The target is a DUF951 domain-containing protein from Bacillota: MKQEYTVGDIVETKKPHPCGSREWEITRTGADYKIKCQGCGRIVMLSYPDFIRRVKRITKKNGQA

The starting antibody Fv, numbered sequentially along each chain: VH: QVQLVQSGAEVKKPGSSVKVSCKASGGSILDLVISWVRQAPGQGLEWMGWIVPDFIETNYAQKFQGRVIITADESSNTAYMELNSLKSEDTAVYYCAKLLYDEGGRGDYDLGNGLDIWGQGTMVTVSS VL: DIVLTQTPLSLPVSLGDQASISCRSSQSLLDPKLGQTLHWYLQKPGQSPKLLIYKASNRASGVPDRFSGSGSGTDFTLKISRVEAEDLGVYFCSQSLINYPTTFGAGTKLELK

All structures and binding effects described here are computed predictions, and none is an experimental measurement.

With the starting design as the template, what happens on changing heavy-chain aspartate 31 to tryptophan and glutamate 57 to phenylalanine?

Prediction: The modelled interaction gets weaker, so the template stays. Heavy-chain Asp31 forms a salt bridge with target Lys15. Heavy-chain Glu57 forms another with target Arg42, hydrogen-bonds to His17, and lies against both of these and Val44. Aromatic rings cannot replace those charge pairs, which may explain the loss, but the variant cannot be placed reliably on the target.

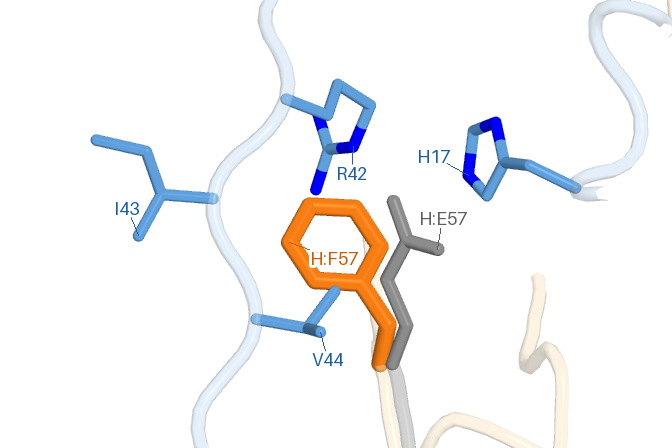
Heavy-chain glutamate 57 to phenylalanine is overlaid on the template's pose, with the old side chain gray, the new one orange, and target His17, Arg42 and Val44 blue. Dashes in these pictures mark polar contacts in a single prediction; a bond that most other predictions lack is treated as absent in the text.

What about heavy-chain aspartate 31 to lysine, together with aspartate 54 to leucine?

Prediction: The effect is about neutral, and neither edit is kept. Heavy-chain Lys31 loses the salt bridge to target Lys15. Heavy-chain Leu54 retains the aspartate's contact with Lys15 and its backbone hydrogen bond to target Arg54, and adds packing against that arginine. Heavy-chain Phe55 also reaches target Val44. The gains and the loss may cancel.

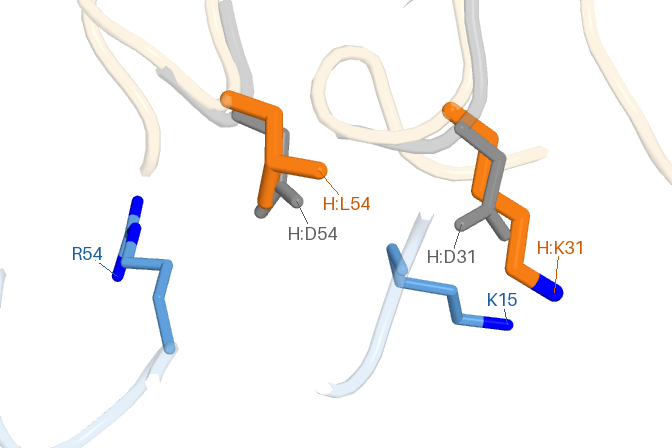
Heavy-chain aspartate 54 to leucine and aspartate 31 to lysine appear with target Lys15 and Arg54.

How does the design respond to heavy-chain phenylalanine 55 to tyrosine and glutamate 57 to glutamine?

Prediction: The effect is negative, and the template stands. Heavy-chain Phe55 sits among target Thr13, Pro16, His17 and Trp24, where an added hydroxyl might fit poorly. Glutamine preserves the shape of Glu57 but removes the charge facing target Arg42. With no dependable structure for the variant, either edit could be responsible.

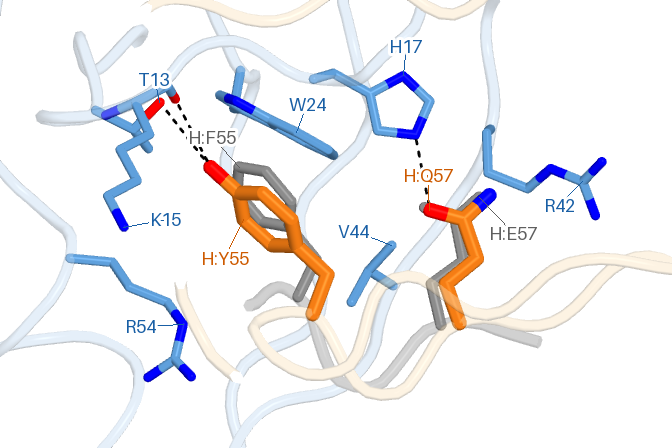
Heavy-chain phenylalanine 55 to tyrosine and glutamate 57 to glutamine are shown near target His17, Trp24 and Arg42.

Suppose the only edit is heavy-chain aspartate 54 to tyrosine: what follows?

Prediction: The modelled interaction gets much stronger, and this variant becomes the template. In CDR-H2, Tyr54 keeps the contact with target Lys15 and the backbone hydrogen bond to Arg54, and now also rests against that arginine. A broad ring plausibly suits these long, positively charged side chains. Elsewhere in the heavy chain, Phe55 gains target Val44, while Trp50 and Asp108 lose their packing against target Arg42 and Pro16, respectively.

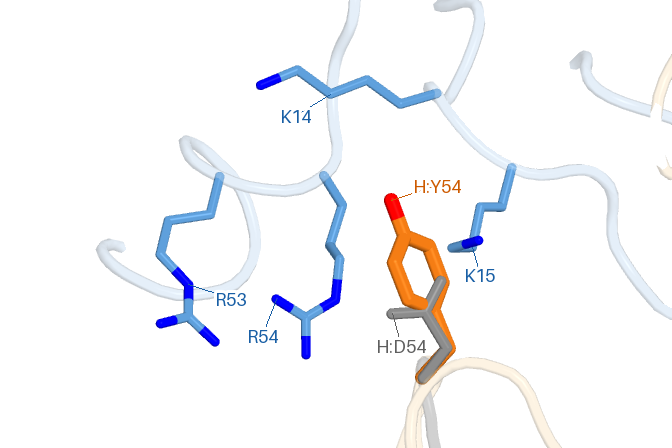
Heavy-chain aspartate 54 to tyrosine is drawn with target Lys14, Lys15, Arg53 and Arg54.

What does heavy-chain glutamate 57 to arginine do?

Prediction: Its effect is strongly negative, and it is dropped. The edit puts a positive charge where glutamate pairs with target Arg42 and hydrogen-bonds to His17. No reliable binding arrangement emerges, so repulsion and extra bulk are inferred causes, but this step does show that position 57 matters on its own.

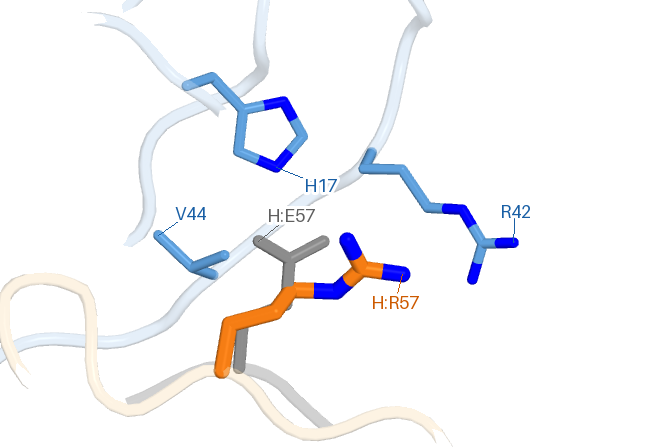
Heavy-chain glutamate 57 to arginine appears beside target His17, Arg42 and Val44.

And if the edits are heavy-chain tryptophan 50 to histidine and glutamate 57 to isoleucine?

Prediction: The modelled interaction gets much weaker, leaving the template in place. Heavy-chain Trp50 only grazes target Arg42, whereas Glu57 makes a salt bridge and a hydrogen bond that an isoleucine side chain cannot. That makes position 57 the likelier cause, though the edits are not separated and the new contacts are uncertain.

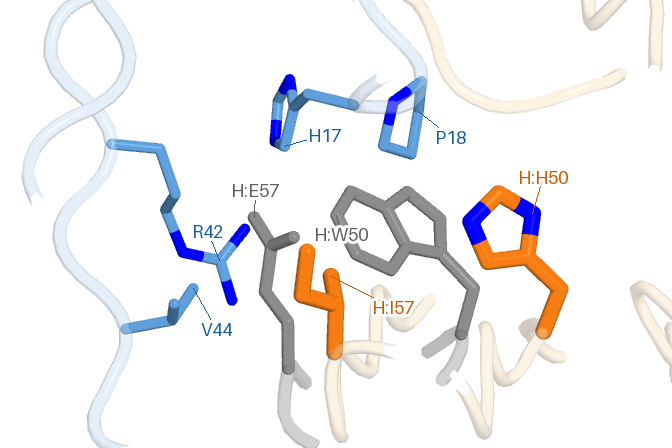
Heavy-chain glutamate 57 to isoleucine and tryptophan 50 to histidine are shown with target His17, Pro18, Arg42 and Val44.

Where does a step with heavy-chain tryptophan 50 to aspartate and tyrosine 54 to aspartate lead?

Prediction: The effect is sharply negative, and both edits are discarded. Restoring Asp54 gives up the ring against target Lys15 and Arg54. Yet the starting design has defined contacts with that same aspartate, and this variant has no trustworthy placement, which suggests that replacing the bulky heavy-chain Trp50 with a small acid also hurts.

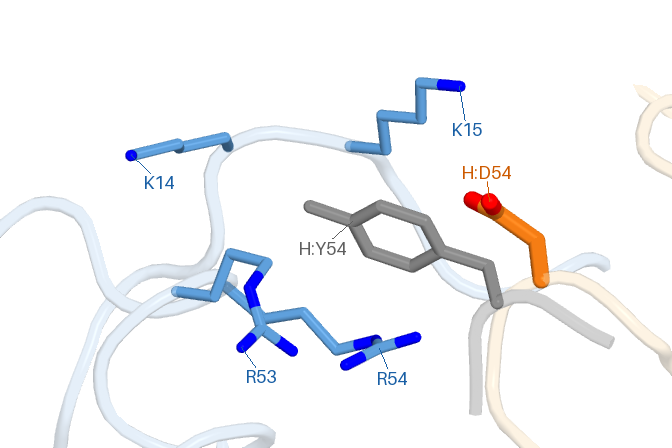
Heavy-chain tyrosine 54 to aspartate is pictured near target Lys15 and Arg54.

What comes of heavy-chain phenylalanine 55 to methionine with threonine 58 to glutamate?

Prediction: A much weaker modelled interaction results, so the template holds. Heavy-chain Met55 keeps target Trp24 and Val44 and reaches Leu46, but loses Thr13, Pro16 and His17. A flexible chain seems unable to cover this patch as a flat ring does. Heavy-chain Glu58 also loses the threonine's backbone hydrogen bond to target Arg42, so the blame may be shared.

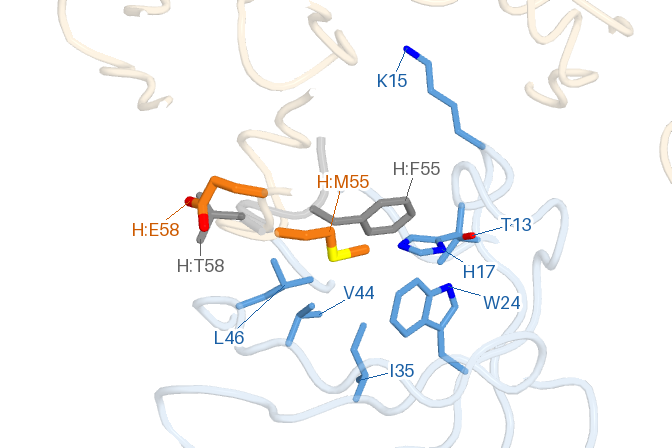
Heavy-chain phenylalanine 55 to methionine and threonine 58 to glutamate appear with target Thr13, His17, Trp24, Val44 and Leu46.

How does heavy-chain glutamate 57 to methionine fare alone?

Prediction: The effect is strongly negative, and the edit is not kept. Methionine has a similar reach and could in principle lie against target Val44, but it has no carboxylate for Arg42 and His17. The variant finds no convincing position on the target, suggesting that filling this space is not enough.

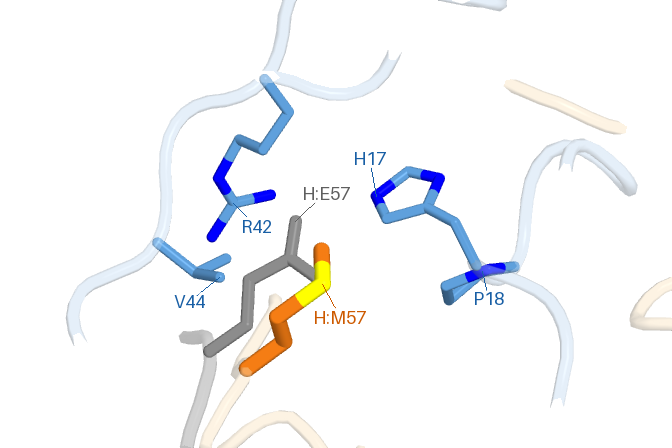
Heavy-chain glutamate 57 to methionine is drawn beside target His17, Pro18, Arg42 and Val44.

What should we expect from heavy-chain phenylalanine 55 to leucine and leucine 111 to tyrosine?

Prediction: The modelled interaction gets weaker, and the template is unchanged. Of the phenylalanine's partners, heavy-chain Leu55 retains only target Trp24, and nearby Glu57 loses its packing against target His17. In CDR-H3, Tyr111 preserves the leucine's packing and backbone hydrogen bond with target Pro18 and adds His17. The lost contacts therefore point toward position 55.

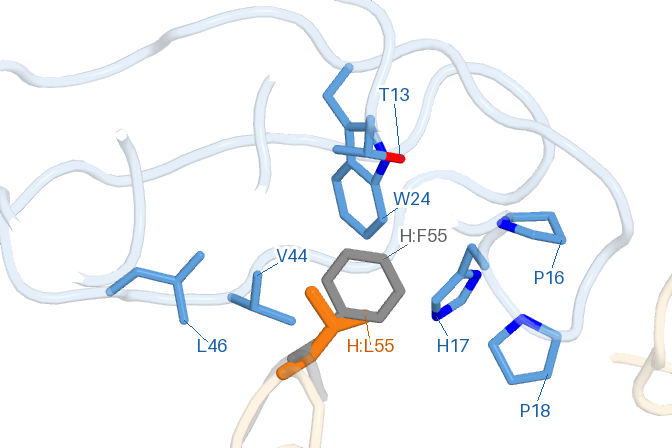
Heavy-chain phenylalanine 55 to leucine is shown among target Thr13, Pro16, His17, Trp24 and Val44.

What if we change heavy-chain tyrosine 54 to proline and glutamate 57 to asparagine?

Prediction: The effect is heavily negative, and neither edit goes forward. Proline removes the aromatic surface facing target Lys15 and Arg54 and constrains the loop's backbone. Asparagine is shorter than glutamate and offers target Arg42 no charge. Both explanations are tentative, since the variant's contacts cannot be assigned.

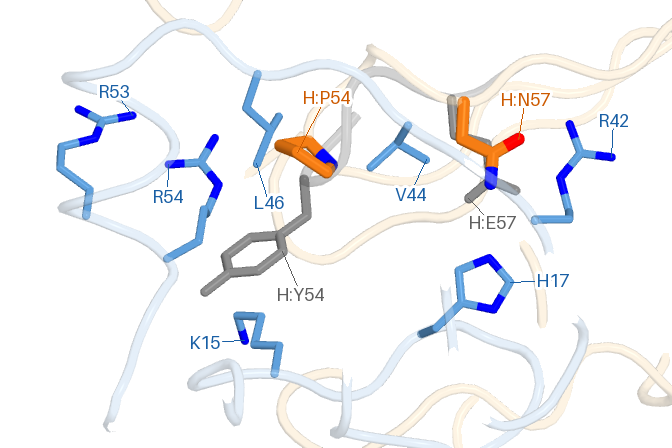
Heavy-chain glutamate 57 to asparagine and tyrosine 54 to proline are overlaid on the template's pose near target Lys15, His17, Arg42 and Arg54.

How about heavy-chain isoleucine 56 to phenylalanine, paired with light-chain tyrosine 100 to leucine?

Prediction: The modelled interaction gets stronger, and both edits enter the template. Heavy-chain Phe56 keeps the isoleucine's contact with target Leu46 and extends to Asp50 on a target helix, so the larger side chain probably covers more surface. Light-chain position 100, in CDR-L3, has no consistent target contact before or after, although an indirect contribution remains possible.

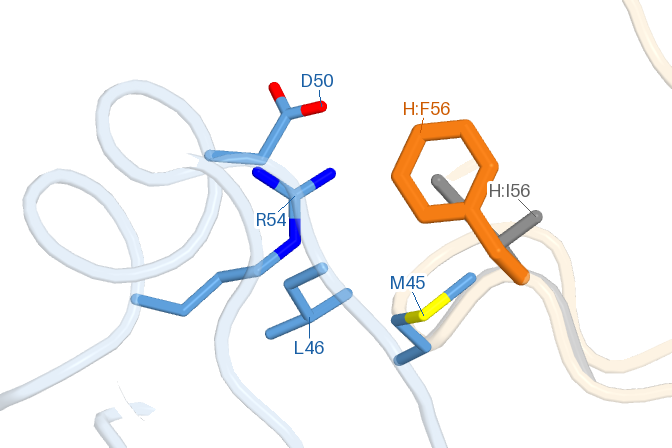
Heavy-chain isoleucine 56 to phenylalanine appears with target Met45, Leu46, Asp50 and Arg54.

What is the result of heavy-chain phenylalanine 55 to alanine and tyrosine 109 to arginine?

Prediction: This step has a large negative effect and is set aside. Alanine's methyl group cannot span the target patch around His17 and Trp24, and arginine replaces a CDR-H3 ring that rests on target Pro18. Losing either aromatic contact could matter, but the modelled complex is too uncertain to distinguish them.

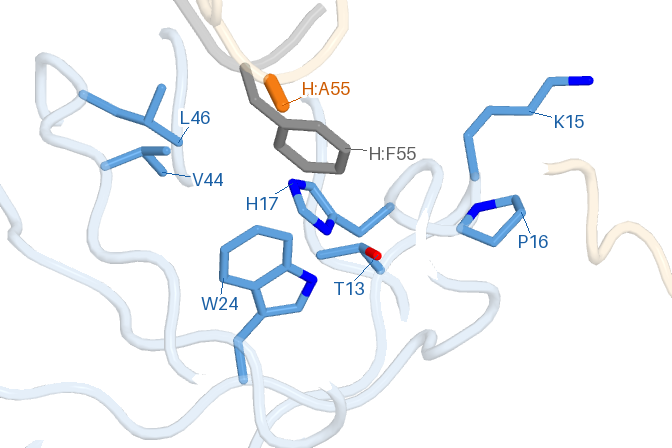
Heavy-chain phenylalanine 55 to alanine is pictured among target Thr13, Pro16, His17, Trp24 and Val44.

What happens with heavy-chain tyrosine 54 to glutamate and aspartate 110 to valine?

Prediction: The modelled interaction stays about level, so the template keeps Tyr54 and Asp110. Heavy-chain Glu54 preserves the packing and backbone hydrogen bond while adding salt bridges to target Lys15 and Arg54. Heavy-chain Val110 makes a backbone hydrogen bond with target Pro18, which the aspartate only brushes. Glutamate, being longer than aspartate, may substitute charge pairing for the ring, though Val110 could be offsetting a loss.

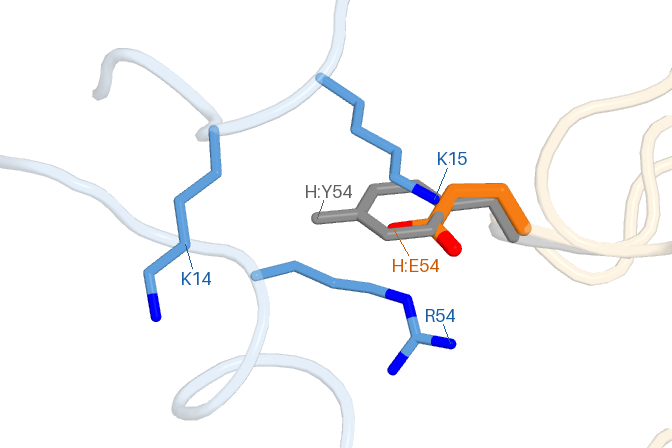
Heavy-chain tyrosine 54 to glutamate is drawn with target Lys14, Lys15 and Arg54.

How does heavy-chain phenylalanine 55 to leucine behave alongside aspartate 110 to phenylalanine?

Prediction: The effect is negative, and the template remains. Heavy-chain Leu55 touches target His17 and Trp24 but gives up Thr13, Pro16 and Val44. Heavy-chain Phe110, like the aspartate, hardly meets target Pro18. Reduced coverage at position 55 is again the likelier explanation.

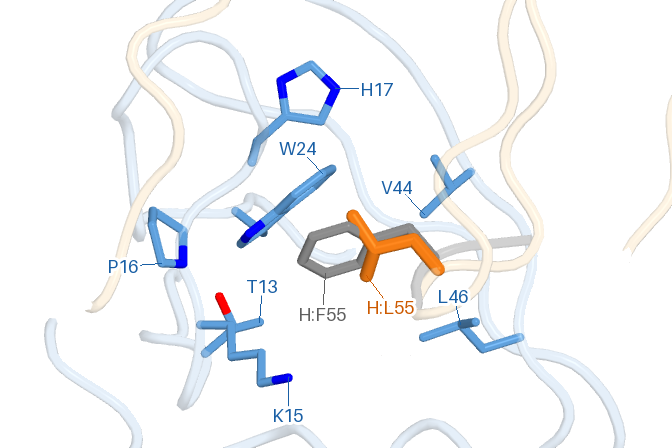
Heavy-chain phenylalanine 55 to leucine appears near target Thr13, Pro16, His17, Trp24 and Val44.

What follows from heavy-chain threonine 58 to isoleucine with light-chain glycine 35 to lysine?

Prediction: The effect is positive, and both edits join the template. Neither new residue holds a lasting contact with the target, and the threonine's backbone hydrogen bond to target Arg42 disappears. Elsewhere, heavy-chain Trp50 now meets target Pro18, and heavy-chain Tyr101 lies against target Pro16 and hydrogen-bonds to its backbone, while heavy-chain Leu111 lets go of Pro18. The loops may be settling differently, but the contacts do not reveal why, or which edit is responsible.

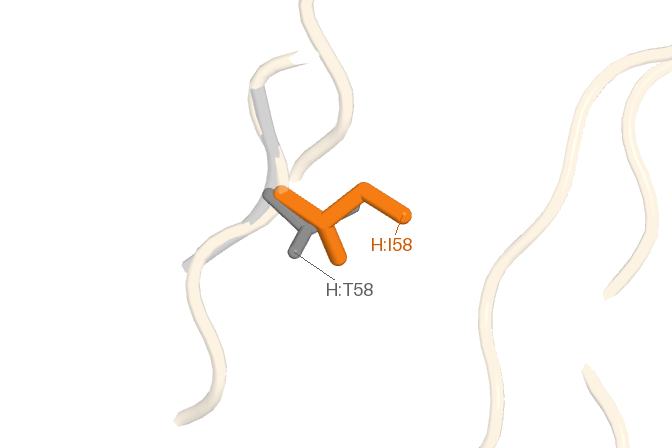
Heavy-chain threonine 58 to isoleucine is shown with no target residue close enough to draw.

The best design overall carries heavy-chain Tyr54, Phe56 and Ile58 with light-chain Lys35 and Leu100. Its modelled interaction is much stronger than that of the starting design, and its interface is predicted with confidence.

Its sequence: VH: QVQLVQSGAEVKKPGSSVKVSCKASGGSILDLVISWVRQAPGQGLEWMGWIVPYFFEINYAQKFQGRVIITADESSNTAYMELNSLKSEDTAVYYCAKLLYDEGGRGDYDLGNGLDIWGQGTMVTVSS VL: DIVLTQTPLSLPVSLGDQASISCRSSQSLLDPKLKQTLHWYLQKPGQSPKLLIYKASNRASGVPDRFSGSGSGTDFTLKISRVEAEDLGVYFCSQSLINLPTTFGAGTKLELK

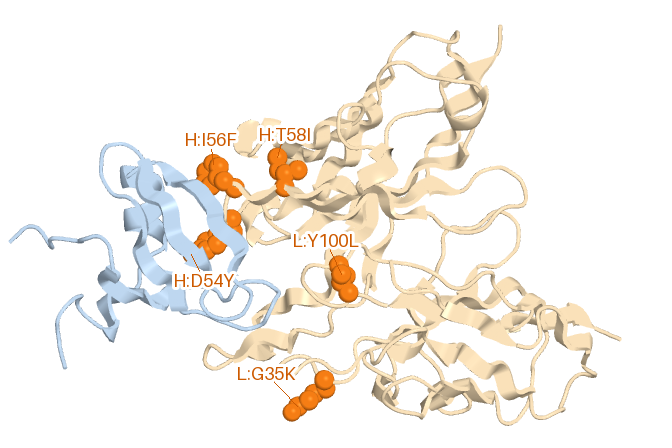
The whole final complex is shown with the target pale blue, the binder pale orange, and side chains that differ from the start as orange spheres.

So what does this target want from a binder? The predictions favor an interface built on heavy-chain CDR-H2. Position 57 calls for glutamate, which pairs with target Arg42 and hydrogen-bonds to His17. Position 55 calls for phenylalanine, spread across target Thr13, Pro16, His17, Trp24 and Val44. At position 54, tyrosine against target Lys15 and Arg54 gives the one gain traceable to a single edit, with glutamate a possible alternative. At position 56, a larger ring reaching target Leu46 and Asp50 appears useful.

Around that core, heavy-chain Asp31 pairs with target Lys15, and heavy-chain Trp50, Val52, Tyr101 and Tyr109 cover the target loop at Pro16 and Pro18. Light-chain Lys33, Leu34, Ile98 and Asn99 meet the area around target Cys19, Gly20, Cys40 and Arg42, although no step tests them.

The predictions disfavor removing or reversing the charge at heavy-chain position 57. They also disfavor every variant that replaces Phe55 or Trp50, with the caution that those edits always come paired with another. Whether any of these designs really binds remains a question for experiment.